Q: A tryptophan, one helical turn from a glycine, marks this site on a LuxR family transcriptional regulator from Pantoea. The binder is a nanobody, and numbering runs sequentially along each chain.

Target: MIGEDYFSWRENVEQHFQVLTAAPQLKGLLQDYIQSLGFDFFAFFIQHRVPFTRPRVYLHDTYPEAWIKRYKERNYYAIDPVLQRCLRAGKGVEWTPELFCSAKEMWQEAGNFGLLSGFSCSAMASNRAVGILSIGSHRPFITDCRQVELEVKLHFLAEQSLCLLERLNDEALMVQGNDFSQRELEILKWTAEGKTSQEISLILSISEHTVNFYQKNMKKRFNVSNKTQIACYAAAIGVI

Starting nanobody: EVQLVESGGGLVQAGGSLRLSCVASGIDVSKYVLAWYRQPPGNERDWVATINKYSTYYADSVKGRFTVSRDNAKNTLYLQMNSLEPEDTATYYCWDWLNNIWGQGTLVTVSS

What are the answers based on?

A: Every structure and binding verdict here comes from computation, not experiment. Each step mutates the reference, meaning the best nanobody so far, and is compared with it.

Q: First is V33→F in CDR1, where the valine rests against the target's G111 and L116. Is it worth it?

A: Probably not; binding is predicted to fall sharply. The mutant cannot be placed reliably on the target. A phenyl ring may be too bulky where the binder comes so close to a glycine.

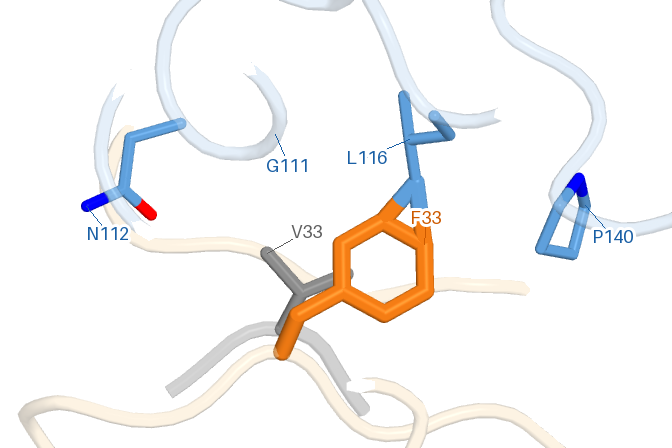
V33→F near target G111, N112, L116 and P140, with the old side chain gray, the new one orange and target residues blue. In every panel, a dashed line is a polar contact in that particular model; the text counts only contacts that most of the models share.

Q: Is Y32→S/W97→I favourable? Y32 grazes the target's Q108. W97, in CDR3, lies against its W107, G111, L116 and P140, and hydrogen-bonds to the L116 backbone.

A: No, it is predicted to be unfavourable. S32 makes no lasting contact and I97 keeps only P140. The binder picks up target I142 but loses K104. Isoleucine probably cannot cover the surface a flat ring does, though the serine may contribute.

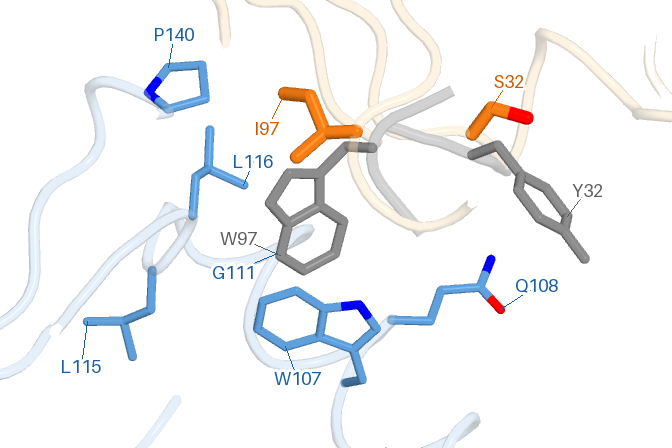
Y32→S/W97→I near target W107, Q108, G111, L116 and P140.

Q: D28 has no stable target contact, while K53 in CDR2 touches the target's N112 and hydrogen-bonds to it through its own backbone. D28→I/K53→L: gain, loss or wash?

A: A predicted loss. I28 still finds no partner, and L53 touches N112 without the hydrogen bond. Binder T50 also loses target L116, and binder N99 its bond to K104. Leucine may suit this polar spot poorly, but the two mutations cannot be separated.

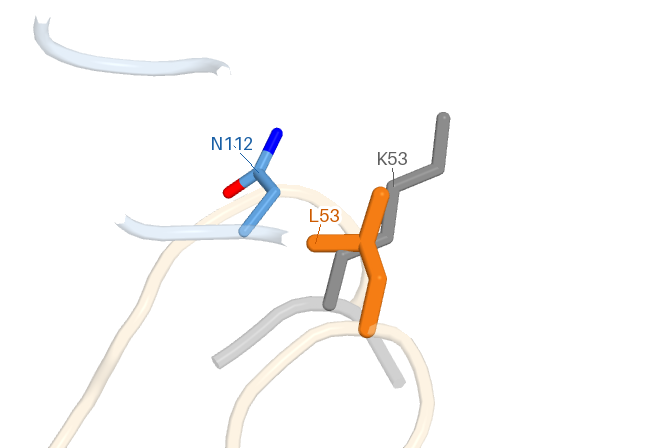
K53→L beside target N112.

Q: T50 in CDR2 touches the target's L116. Is T50→L worth making?

A: Probably, yes. A gain in binding is predicted, and this becomes the reference. L50 reaches both L116 and P140, while binder Y57 gains L116 and binder W47 gains F141. A longer, nonpolar side chain seems to fill this hydrophobic patch better, even though binder E44 now approaches the like-charged target D144.

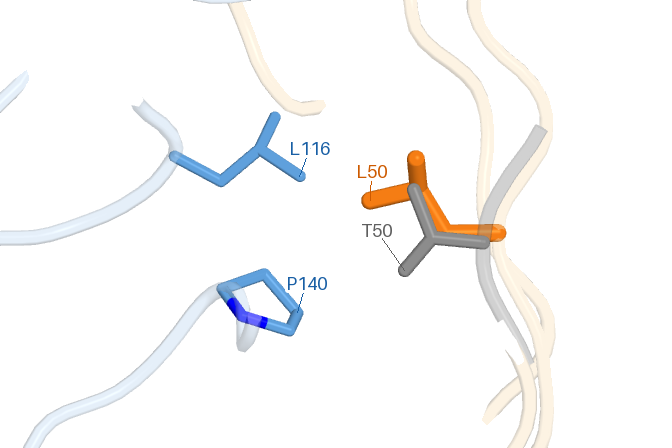
T50→L beside target L116 and P140.

Q: Would N52→R/L98→R be favourable? N52 in CDR2 touches the target's N112 and hydrogen-bonds to the backbone of G111 and N112. L98 in CDR3 meets its W107 and Q108.

A: No, the prediction is strongly unfavourable, and no dependable bound arrangement emerges. Arginine could be too long for the asparagine's place, or be repelled by the target's K104 near position 98. Either might be responsible.

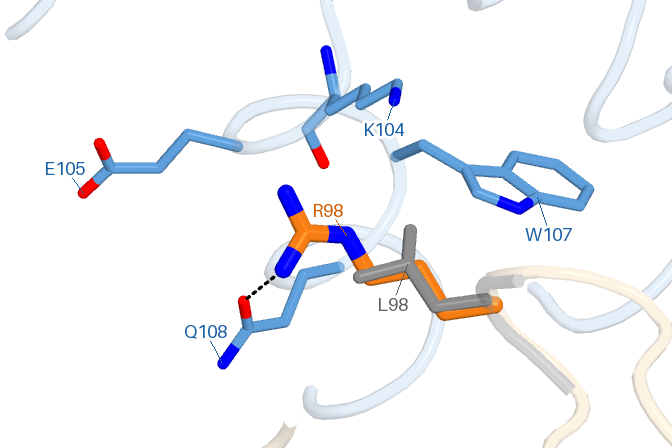
L98→R near target K104, E105, W107 and Q108.

Q: Y32 brushes the target's Q108, and L50 covers its L116 and P140. Does Y32→K/L50→V gain, lose or break even?

A: It loses, according to the model. K32 hydrogen-bonds to Q108, V50 keeps both partners, and binder Y37 bonds to the P140 backbone, but binder Y57 slips off L116. The shorter valine may fill the patch less well, although the lysine could share the blame.

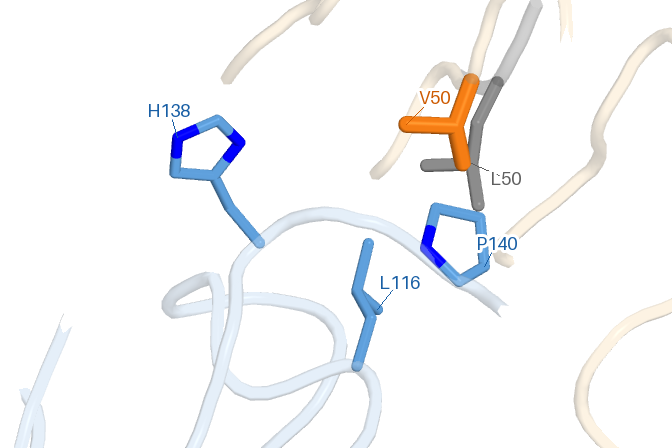
L50→V near target L116, H138 and P140.

Q: What about K53→T, at the lysine that touches the target's N112 and bonds to it through the backbone? Worth it?

A: Probably not; weaker binding is expected. T53 keeps those interactions and adds a side-chain hydrogen bond to N112, and binder E44 moves away from target D144. Both look helpful, so the contacts do not explain the result.

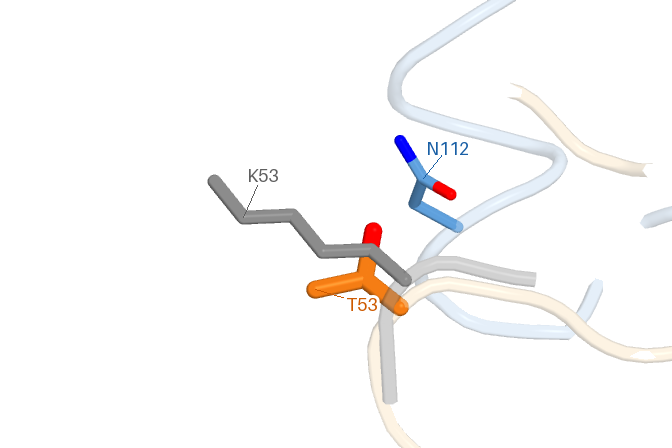
K53→T beside target N112.

Q: Is L50→T/K53→L a favourable change? L50 spans the target's L116 and P140, and K53 has its contact and backbone bond with N112.

A: No, it is predicted to be very unfavourable. T50 loses P140, the supporting contacts from binder W47 to F141 and Y57 to L116 disappear, and L53 again lacks the hydrogen bond. Undoing the earlier gain at 50 plausibly accounts for part of the drop.

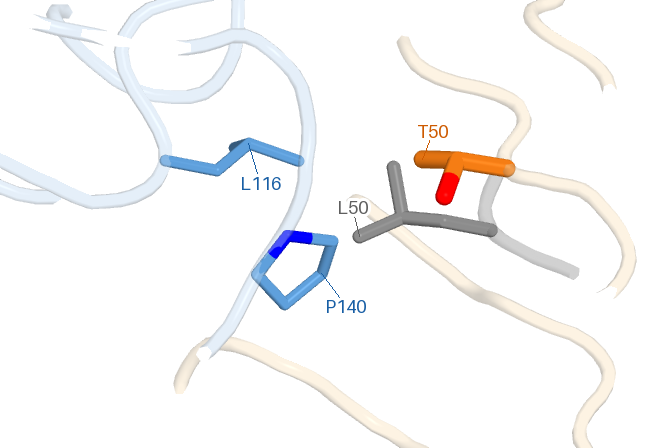
L50→T beside target L116 and P140.

Q: Y57 in CDR2 leans on the target's L116 and H138. Y57→V: gain, loss or wash?

A: A computed loss. V57 only skims H138 and lets go of L116. Valine is probably too short to bridge them.

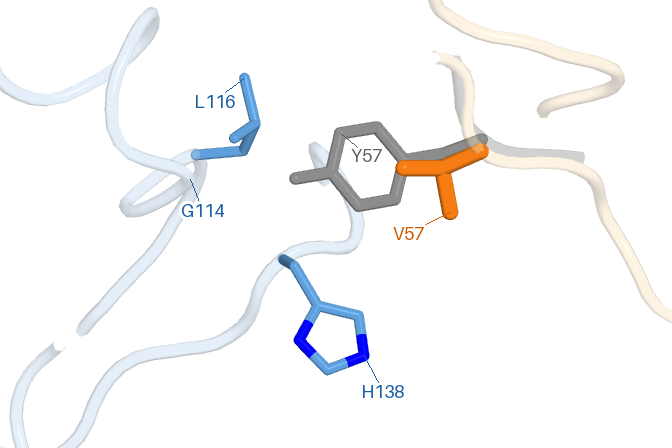
Y57→V near target G114, L116 and H138.

Q: Is N52→G/W97→Y worth trying? N52 bonds to the target's backbone at G111 and N112. In the reference, W97 contacts its W107, G111 and L116 and bonds to the L116 backbone.

A: Probably not; a steep fall in binding is predicted, with no trustworthy model of the complex. Glycine removes the amide that holds the target's backbone and may loosen CDR2, but the tyrosine's part is unknown.

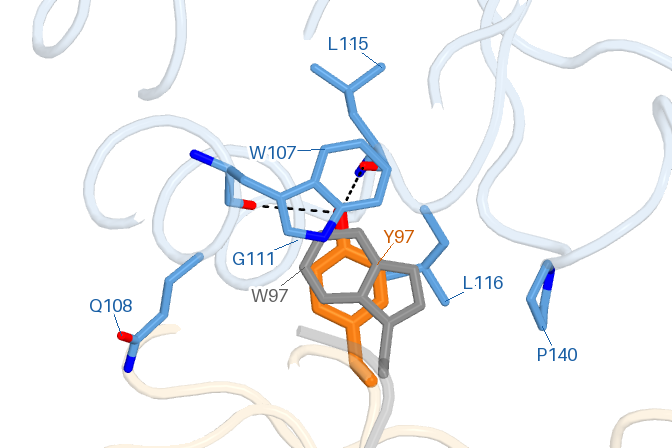
W97→Y near target W107, G111, L115, L116 and P140.

Q: Returning to the tyrosine against the target's L116 and H138, is Y57→L favourable?

A: No, the model finds it unfavourable. L57 keeps H138 but misses L116. Alongside the valine result, this suggests that hydrophobicity is insufficient and the ring's reach or flat shape matters.

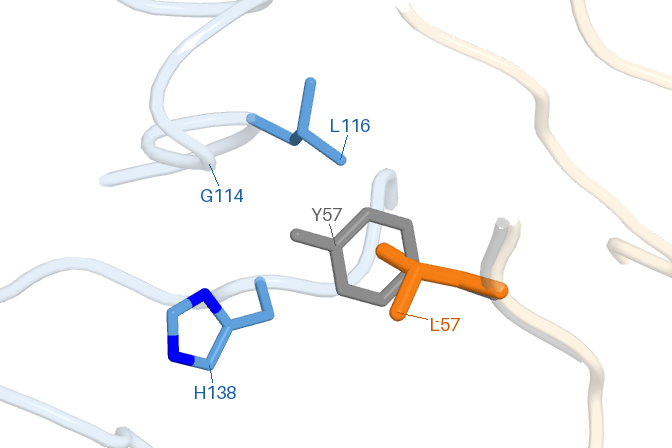
Y57→L near target G114, L116 and H138.

Q: Y32 lightly touches the target's Q108, and N52 holds its G111 and N112 backbone. Gain, loss or wash for Y32→G/N52→H?

A: A large predicted loss. G32 merely grazes N112. H52 keeps the N112 backbone bond and spreads onto F113 and G114, but loses the bond to G111. Binder K31, Y57 and L98 lose Q108, L116 and W107 respectively, while W97 regains P140. The bigger ring, the flexible glycine or both may shift how the loops sit.

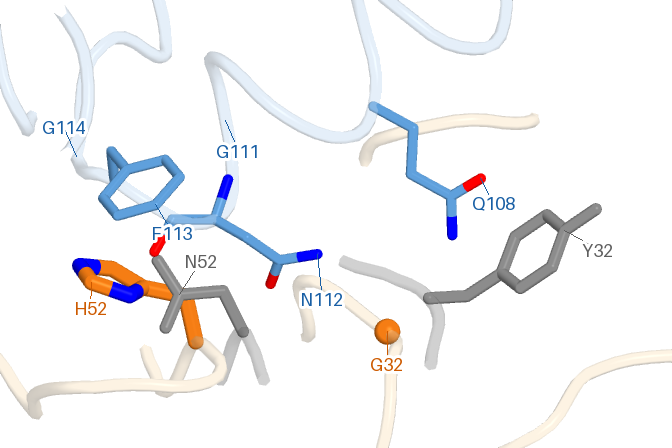
Y32→G/N52→H near target Q108, G111, N112, F113 and G114.

Q: Consider W97→F/L98→V. W97 lies against the target's W107, G111 and L116, with a bond to the L116 backbone, and L98 touches its W107 and Q108. Worth it?

A: Probably, yes. Binding is predicted to improve, so both mutations join L50 in the reference. F97 keeps the same neighbours and gives up the L116 bond, while its backbone now bonds to W107. V98 meets K104 and Q108. Smaller side chains may let CDR3 settle closer to the helix, though neither mutation can be credited alone.

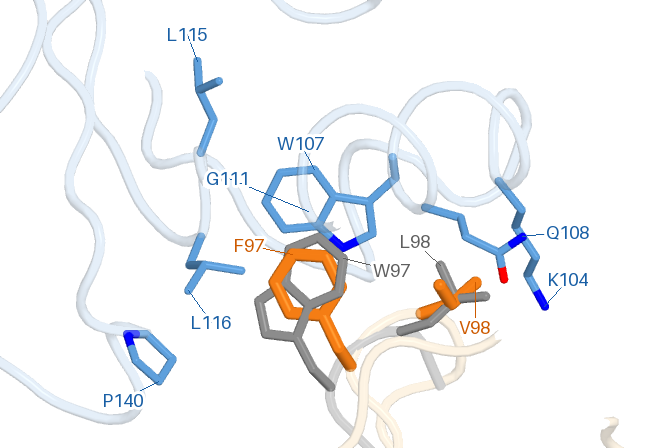
W97→F/L98→V near target K104, W107, Q108, G111 and L116.

Q: Is Y57→A/F97→Y favourable? Y57 bridges the target's L116 and H138, and F97 covers its W107, G111 and L116, with a backbone bond to W107.

A: No, it is expected to be markedly unfavourable. A57 loses hold of the target. Y97 retains the phenylalanine's contacts and adds bonds to the L115 and L116 backbone. Removing the ring at 57 fits the earlier losses, but burying a hydroxyl at 97 could also carry a cost.

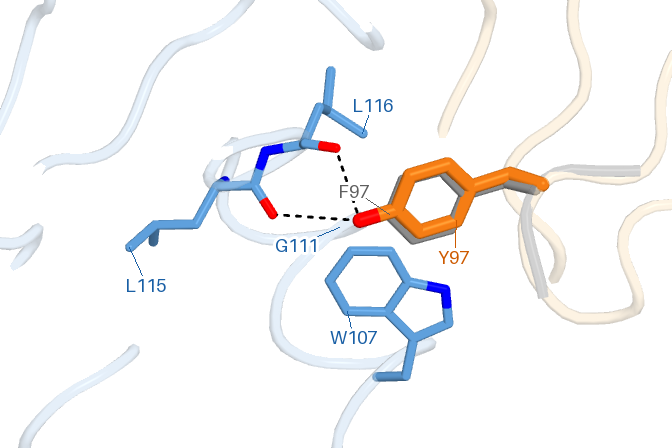
F97→Y near target W107, G111, L115 and L116.

Q: Take those same residues, Y57 on the target's L116 and H138, and F97 on its W107, G111 and L116. Y57→W/F97→M: gain, loss or wash?

A: A heavy loss in the prediction. W57 keeps both partners, but M97 keeps only W107. Binder N52 loses its bond to the N112 backbone, although binder K31 gains one to N112 and the framework picks up target F141. Flexible methionine probably replaces the ring poorly, and the larger tryptophan may also disturb CDR2.

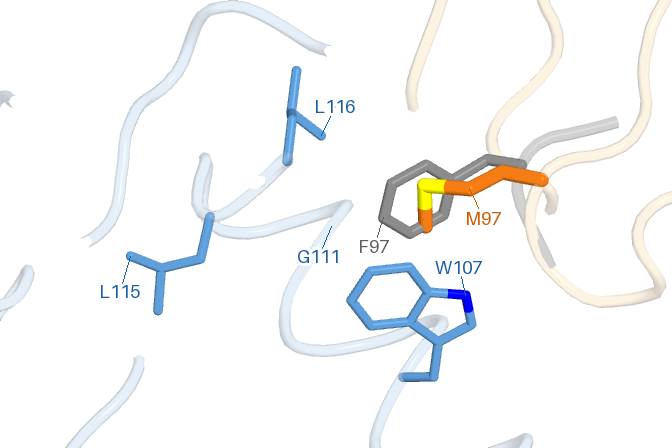
F97→M near target W107, G111, L115 and L116.

Q: Y57 contacts the target's L116 and H138, and V98 its K104 and Q108. Is Y57→L/V98→Y worth making?

A: Probably not; binding is predicted to drop a long way. Y98 adds contact and a backbone bond with W107, but L57 no longer holds the target. Binder L50 loses P140, which Y37 and W95 now touch, while N52 and N99 lose their bonds to G111 and K104. Y57→L is already a predicted loss alone, and the bulky Y98 may additionally tilt the binder.

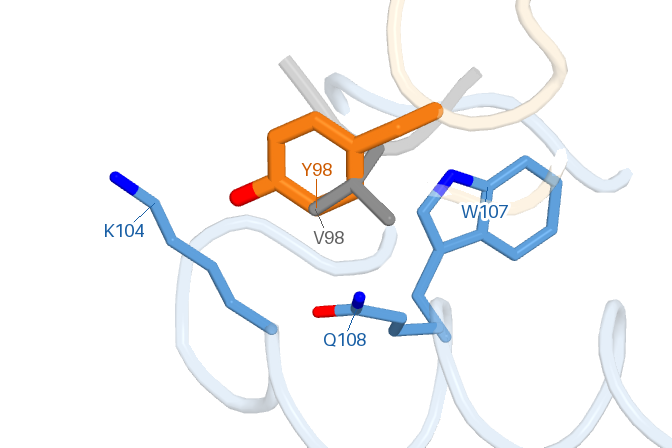
V98→Y near target K104, W107 and Q108.

Q: Which design comes out best overall?

A: The one carrying T50→L/W97→F/L98→V, with a confidently modelled interface and far better predicted binding than the start.

Final nanobody: EVQLVESGGGLVQAGGSLRLSCVASGIDVSKYVLAWYRQPPGNERDWVALINKYSTYYADSVKGRFTVSRDNAKNTLYLQMNSLEPEDTATYYCWDFVNNIWGQGTLVTVSS

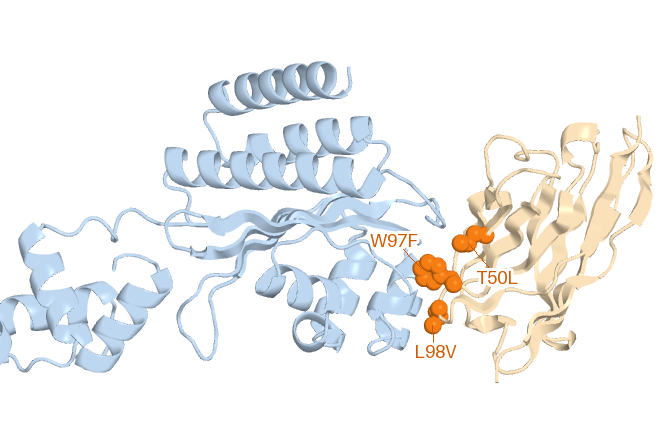
The whole final complex, with the target pale blue, the binder pale orange and side chains that differ from the start as orange spheres.

Q: So what does this target want from a binder?

A: The predictions favour nonpolar side chains gathered around its L116. Leucine at binder position 50 reaches on to P140, tyrosine at 57 bridges to H138, and an aromatic ring at 97 covers W107 and G111. The best pairing seen is F97 with a compact V98 beside the target's K104 and Q108.

Near the target's G111 and N112, the predictions favour keeping the small V33, the amide of N52 and the lysine at 53, though position 52 only ever changes alongside another mutation. Polar contacts complete the rim, with binder K31, N99 and N100 bonding to target Q108, K104 and E98 respectively.

The models argue against bulk at 33, threonine at 50 or 53, and valine or leucine at 57. Less certainly, they discourage replacing N52, removing the ring at 97 or enlarging 98. An extra hydrogen bond is not enough reason to accept a mutation, since several designs add one and still lose predicted binding.